Designing a small helical binder against a DUF1214 domain

The site on this DUF1214 domain-containing protein from Actinomycetes posed a problem of mixed chemistry. Aromatic side chains were interspersed with hydroxyl groups, charges and loop backbone, so a binder had to cover nonpolar surface while finding partners for the polar groups it buried. All structures and binding effects described here were computed, and none was measured.

Target sequence: MRHTIEVYVDPGIRIDNGWLVDPNIGVYGDDYLRRASTAAKGLGANRPESAAYPTLFAAADDDGIPTRYRLTFAPGQAPPVDAFWSVTAYDGDGFLVPNDAEIYSVGHRIPVPPAPDGSLVLVIQHADPGPGVPAGSWLPIPDRGTFSLTLRLYAPRTEVLDGSWHPPPLVPVP

Starting binder, 64 residues: QRYEELEREIREAYEEYGGSERNEELYEEAMEALEAQSKGKKPPYMPPPEEVAENFKFLFRKLQ

Predicted starting complex, target first:
């Protein structure tokens, strides 16, 4: 996809619909949270699976024109977790994106209401999409440069771990 | 950011689910994470502070 940035990845990192699936990618804050989650899972074979952090890098603009994106979880394809999930946006340096609405993450504290067909649609763009977009659906990104999304999956179910569930692609819209 | 409110939420959850050695370690880690964020001393790719609090509250419950 022209609007998602293709990056070199170490061997062993999987790319799934543009998402990098590996905890090794530049995620210092996630390392703290991952440590706590891993330790709290207790004993046994599923200990390293306490959380998953797929990360996607993309361009915020096309020749100075901010790009609008959608991230759509098809009906029945919401992230399969026992705790909760979220999508957080970061600027090119990996810091939360400042914005007047103070929206840094979506998917958990304010639930994304499903569309009539049962899908969950995240509106990922710099500009406020206006009142026609449900509360909790808009995730602001920068108006230029590179940004990233981290999909955080707390207590992921087996479908995440074995790869039978796929995060949806980030899709630019006209 | 409402760090003082989040710290209270975490303390209340910790007190409700008891002071096991594991939950005590989680409590200390949660407080350190929130304090670092409140003072701007954070590495890149940190989760929002509300998410930190929610995850630790879940972990306290799961481990009892």

The binder made most of its contacts through its third helix and the loop preceding it. The loop formed backbone hydrogen bonds with target Tyr90, Gly94 and Arg152, while the helix lay against target Phe84, Tyr154 and their neighbors. Each variant was built from, and compared with, the best design up to that point, called the parent.

The first variant was P44Q+K62Y. Binder Pro44 rested on target Gly94 and Phe95, and Lys62 had no steady contact. Predicted affinity was essentially unchanged, and the parent was kept. Gln44 preserved the packing and added a hydrogen bond to the backbone of target Asp93, while Tyr62 reached target Pro48, but together the extra contacts brought no evident benefit.

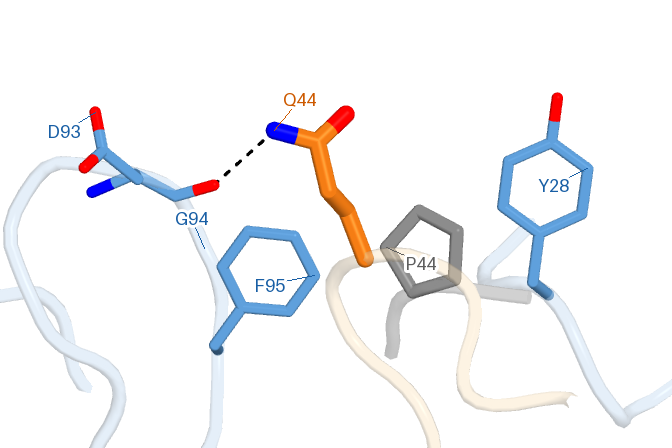
P44Q beside target Asp93, Gly94 and Phe95, with the old side chain gray, the new one orange and target residues blue. Each close-up shows one of several predicted models, with close polar atoms joined by dashes; the discussion ignores those that don't recur across predictions.

A33I enlarged an alanine in the binder's second helix that touched target Tyr32. The variant ranked far lower, and no reliable bound arrangement emerged. There may have been too little room for isoleucine, whose branching also suits a helix less well.

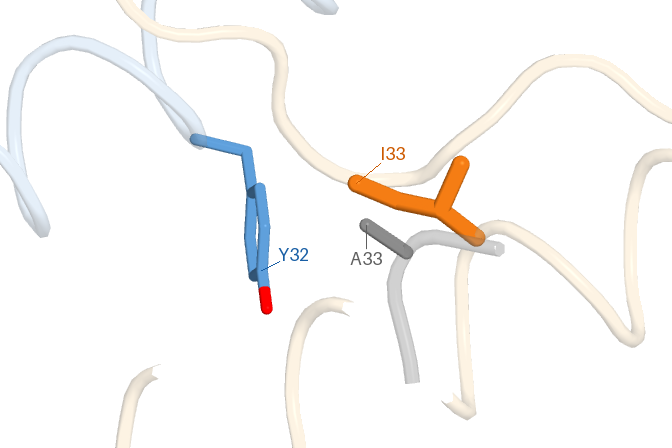
A33I near target Tyr32, overlaid on the parent's pose.

In E29K+L59A, the second-helix glutamate had only grazed target Tyr32 and Arg35, and the third-helix leucine had no persistent target contact. Predicted affinity fell, and the binder's placement became uncertain. Lysine might have been repelled by that arginine, or losing leucine might have loosened the binder's own packing; the pair did not separate these possibilities.

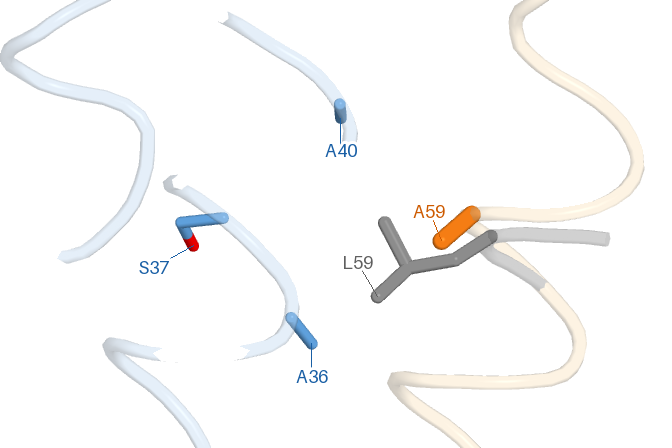
L59A with target Ala36, Ser37 and Ala40.

F56L replaced a third-helix phenylalanine lying against target Tyr32. This was computed to be favorable, and the variant became the parent. Leu56 still touched that tyrosine, which also gained packing from binder Ala30 and a hydrogen bond from binder Asn55. Binder Ala33 lost contact with it, and binder Glu54 with target His108. The smaller side chain probably let the helices settle differently around the ring.

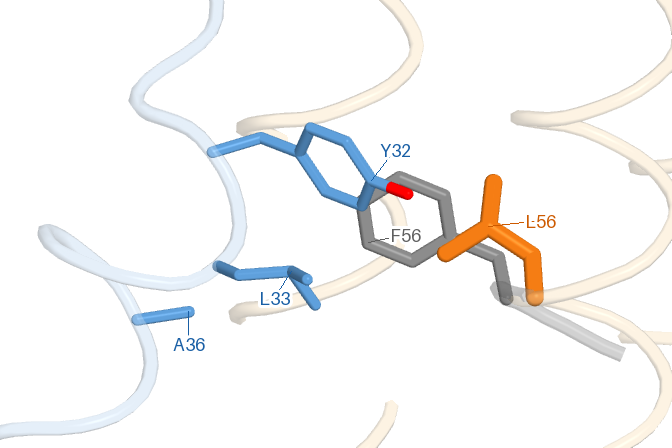
F56L with target Tyr32, Leu33 and Ala36.

Y45N+E51D altered both loop and third helix. Binder Tyr45 had packed on target Tyr28, Tyr90 and Gly94, with its backbone bonded to Gly94 and Arg152. Binder Glu51 had lain against target Phe84 and Tyr154, hydrogen bonding to Ser86 and Tyr154. Predicted affinity rose, and both replacements were carried forward. Asn45 gave up the ring packing but retained the backbone bonds, while Asp51 kept the glutamate's contacts and added a hydrogen bond to target His108. Elsewhere, binder Arg2 met target Tyr104, Glu9 formed a salt bridge with target Arg109, and Glu54 regained target His108. The shorter acid may have allowed a closer fit, although neither replacement was tested alone.

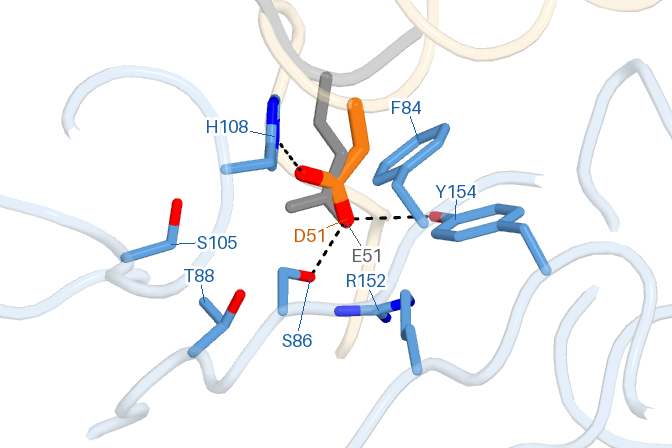
E51D among target Phe84, Ser86, His108 and Tyr154.

P47R+E54K introduced positive charges at a loop proline touching target Arg152 and a helical glutamate touching target Phe84 and His108. The pair was predicted to weaken binding greatly, and it yielded no dependable pose. Both new charges would have approached target arginines, and removing proline could also have made the loop more flexible.

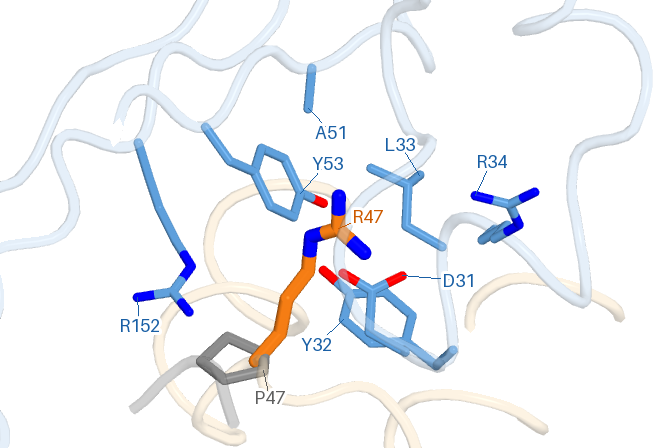
P47R, overlaid on the parent's pose, near target Tyr32, Leu33 and Arg152.

N45W put a large ring on the loop residue whose backbone bonded to target Gly94 and Arg152. Predicted affinity fell sharply. Trp45 kept those bonds, packed on target Tyr90, Asp93 and Gly94, and hydrogen bonded to target Ser148, but the binder shifted and its Ala30 left target Tyr32. Since tyrosine had been accommodated here, the likely trouble was the greater bulk of the indole, which gained local contacts at the expense of the overall fit.

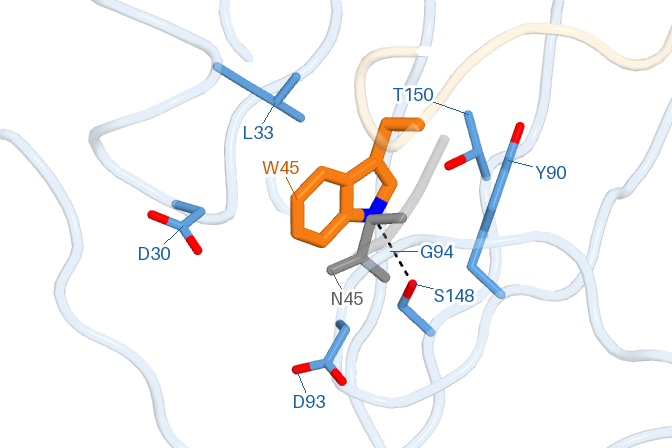
N45W with target Tyr90, Asp93, Gly94 and Ser148.

D51N exchanged an acid for an amide at the binder position bonded to target Ser86, His108 and Tyr154. The replacement was predicted to be very harmful, leaving no well-defined complex. Asparagine is nearly the same size as aspartate, and glutamate had also fitted here, so the carboxylate itself appeared to matter. Its oxygens both accept hydrogen bonds, and its charge should suit the nearby target arginines.

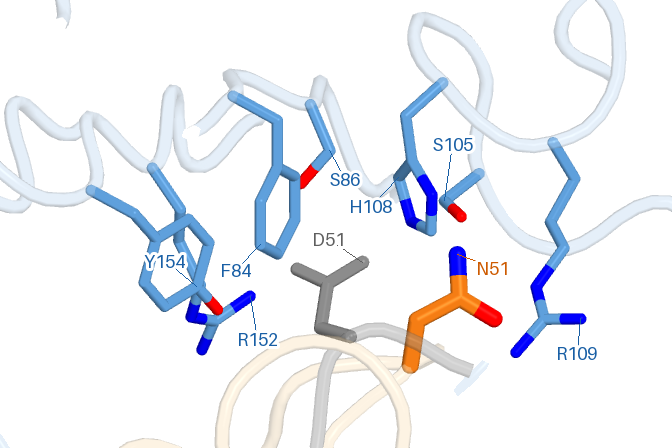
D51N, overlaid on the parent's pose, among target Ser86, His108, Arg152 and Tyr154.

E16K+P43L changed residues in the first helix and the loop, neither of which steadily touched the target. The variant ranked higher and became the parent. Lys16 remained uninvolved and Leu43 only brushed target Phe95, but binder Lys42 now packed on that ring. Binder Ala33 returned to target Tyr32 as Leu56 left it. A small rearrangement of the loop was plausible, though the contacts did not clearly explain the gain.

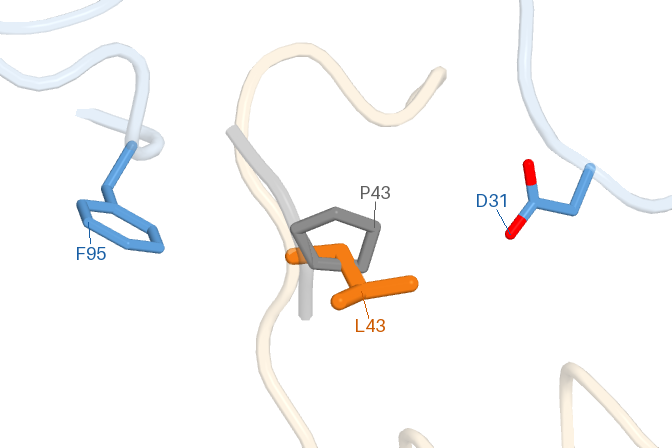
P43L near target Asp31 and Phe95.

M46W+A53Q enlarged two binder side chains. Met46 had packed on target Tyr32 and bonded through its backbone to target Tyr90, while Ala53 lightly touched target Arg109. The combination was computed to be strongly unfavorable, and the binder could not be placed with confidence. Tryptophan may have crowded the loop, but a cost from the glutamine could not be excluded.

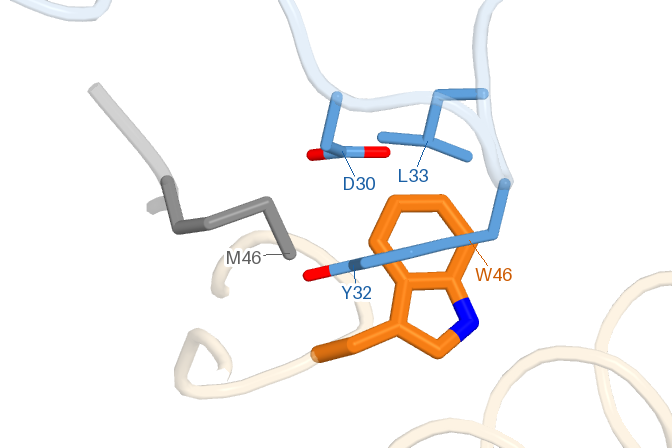
M46W, overlaid on the parent's pose, with target Asp30, Tyr32 and Leu33.

E29W+D51W replaced binder Glu29, by then touching target Tyr32 and salt bridged to target Arg35, along with the aspartate bonded to target Ser86, His108 and Tyr154. Predicted affinity dropped steeply, with no convincing pose. Given the result with asparagine, losing the carboxylate at 51 was probably sufficient, so little could be concluded about position 29.

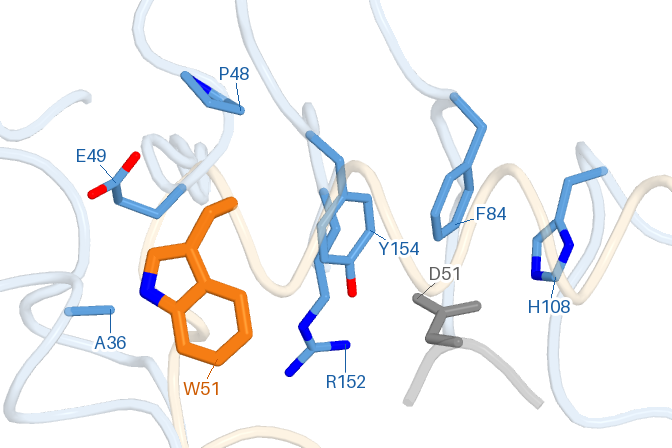
D51W, overlaid on the parent's pose, near target Phe84, His108, Arg152 and Tyr154.

In E9K+E54M, binder Glu9 had been paired with target Arg109, and Glu54 had rested on target Phe84 and His108. This variant ranked far below the parent and had no trustworthy bound structure. Removing both acids and adding a lysine likely spoiled the charge match with that arginine, though the share of each replacement was unknown.

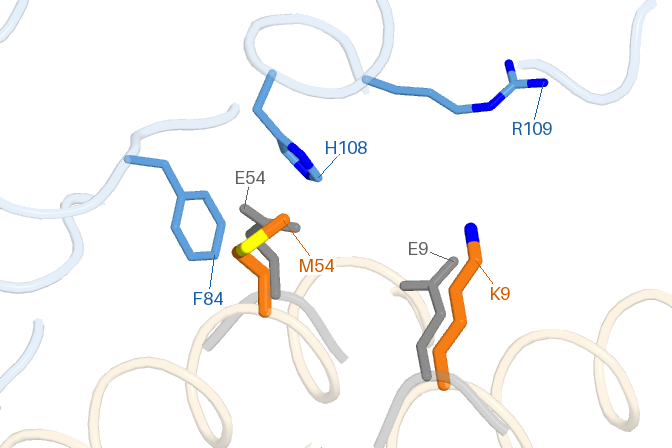
E54M+E9K with target Phe84, His108 and Arg109.

E50F substituted an aromatic ring for the third-helix glutamate lying against target Arg109. It was predicted to weaken binding substantially. Phe50 packed on both His108 and Arg109 of the target, and binder Lys57 was no longer close to the arginine. Both changes might have looked useful, but the result suggested that a negative charge served this basic patch better than added nonpolar contact.

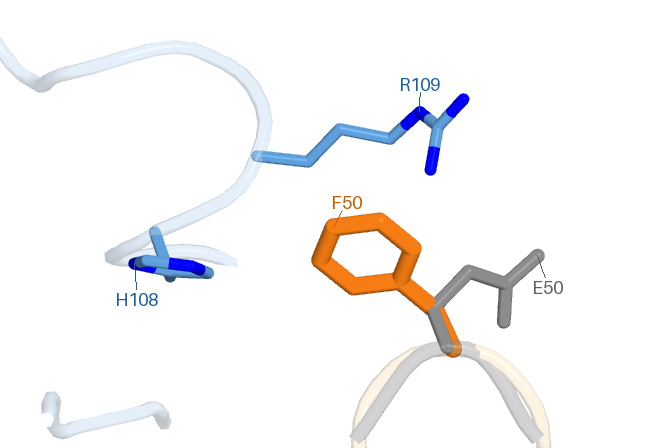
E50F beside target His108 and Arg109.

M46F+D51P replaced the loop methionine, which contacted target Tyr32 and Tyr90, and the helical aspartate bonded to target Ser86, His108 and Tyr154. The pair was predicted to be highly harmful, and no reliable pose was found. Proline could not supply those side-chain hydrogen bonds and may have distorted the helix, obscuring any effect of the phenylalanine.

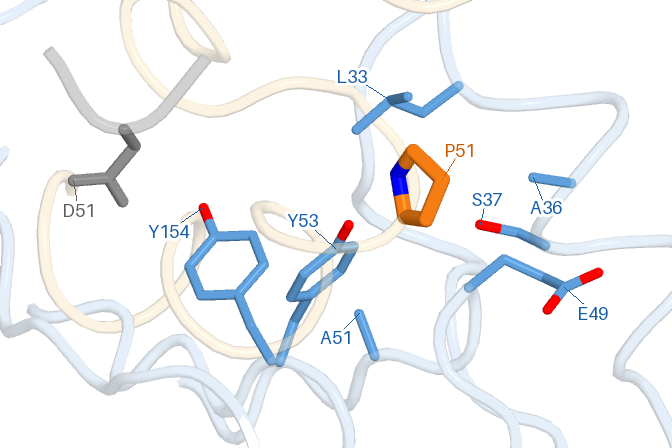
D51P, overlaid on the parent's pose, near target Leu33, Ala36 and Tyr154.

M46Q+F58Y made the same methionine polar and added a hydroxyl to binder Phe58, which sat against target Pro48, Asp82, Ala83 and Ala155. The variant was predicted to strengthen binding, and it became the parent. Gln46 retained the backbone bond to target Tyr90 but no longer packed on target Tyr32, while Tyr58 kept the phenylalanine's partners. No new contact accounted for the gain, although more polar side chains may have suited partly exposed positions.

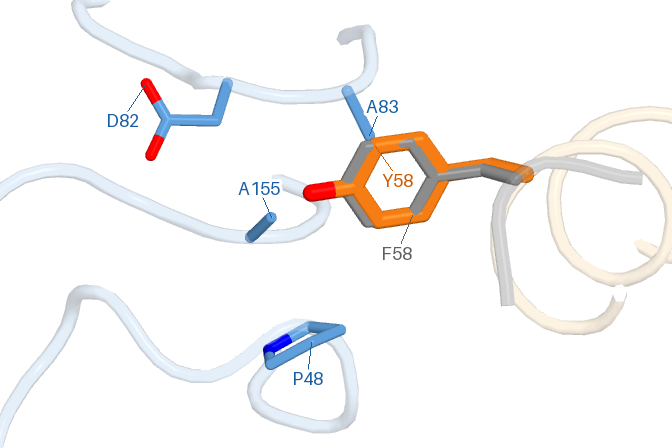
F58Y against target Pro48, Asp82, Ala83 and Ala155.

E9K+E50G removed two binder glutamates that contacted target Arg109, the first through a salt bridge. Predicted affinity fell a long way, and the binding mode became unclear. This again pointed to a preference for acids around the arginine, although glycine could also have destabilized the third helix.

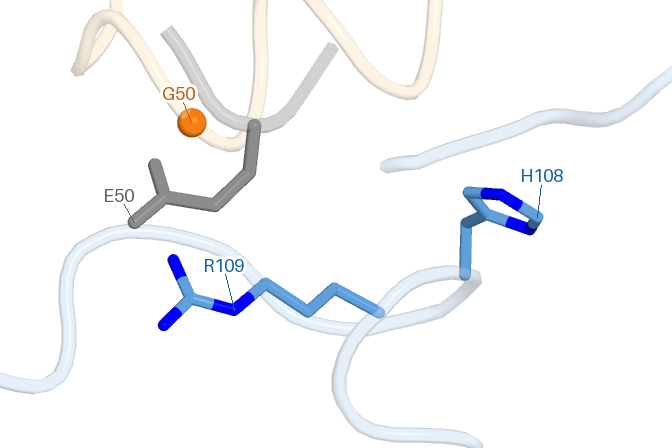
E50G near target His108 and Arg109.

L56Y restored an aromatic ring at a binder position that by then had no steady target contact. The replacement was computed to be markedly unfavorable. Tyr56 scarcely reached target Arg47, and the binder shifted, pulling its Tyr58 off target Pro48 and Ala155 and its Lys62 off target Pro48. With leucine outranking both phenylalanine and tyrosine, a ring here seemed to interfere with the seating of the helix.

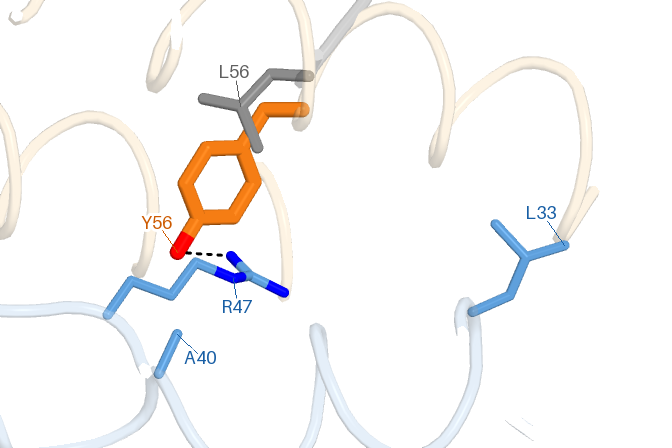
L56Y with target Leu33, Ala40 and Arg47.

P44S+L63F changed the loop proline on target Gly94 and Phe95, and a leucine near the binder's C terminus that packed on target Pro48 and Glu49. The variant ranked much lower. Ser44 kept the proline's contacts, but Phe63 made no steady ones, and the binder moved so that its Tyr58 and Lys62 lost target Pro48. The location of these losses suggested a poor fit for the phenylalanine, though a looser loop might have contributed.

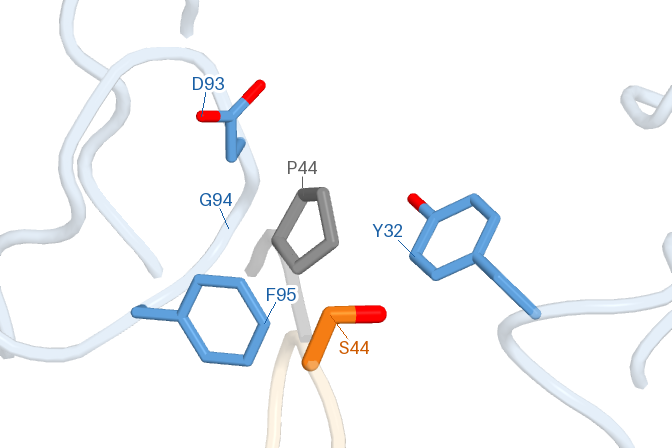
P44S beside target Asp93, Gly94 and Phe95.

V52I added a methylene group to a third-helix valine resting on target Tyr32. Predicted affinity fell, and the parent was retained. Ile52 had no steady target contact, and binder Pro44, Pro47 and Leu63 lost their packing on target Gly94, Arg152 and Glu49, respectively. Even this small enlargement apparently disturbed the fit along the interface.

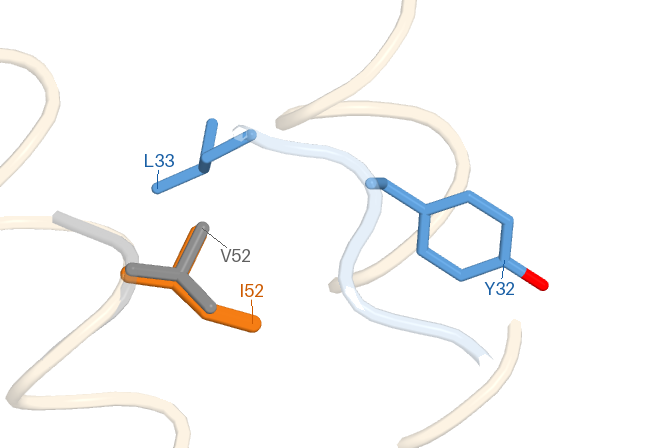
V52I near target Tyr32 and Leu33.

The best design overall carried E16K+P43L+Y45N+M46Q+E51D+F56L+F58Y. It ranked far above the starting binder, and its interface was predicted with confidence.

Final sequence: QRYEELEREIREAYEKYGGSERNEELYEEAMEALEAQSKGKKLPNQPPPEDVAENLKYLFRKLQ

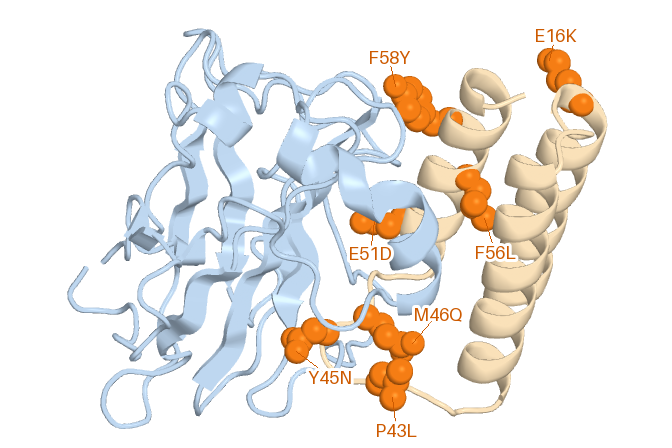
The final complex, with the target pale blue, the binder pale orange and side chains that differ from the start as orange spheres.

Above all, the predictions favored a carboxylate at binder position 51, where aspartate hydrogen bonded to target Ser86, His108 and Tyr154. They also favored acids around target Arg109, supplied by binder Glu9, Glu50 and Glu54, although only position 50 was tested alone. In the loop, the backbone of positions 45 and 46 bonded to target Gly94, Arg152 and Tyr90, and modest polar side chains sufficed there. Binder Lys42 and Pro44 covered target Phe95, while the prolines at 47 and 48 rested on target Arg152 and Thr88.

Along the third helix, the preferred arrangement placed valine at 52 against target Tyr32, asparagine at 55 against target Phe84 and Tyr154, and leucine rather than a ring at 56. An aromatic residue at 58 and leucines at 59 and 63 gathered around target Pro48. The predictions argued against neutralizing the acids or putting positive charges in their place, and against isoleucine at 33 or 52 and tryptophan at 45. Extra contacts offered little when they cost a well-placed charge or shifted the rest of the binder.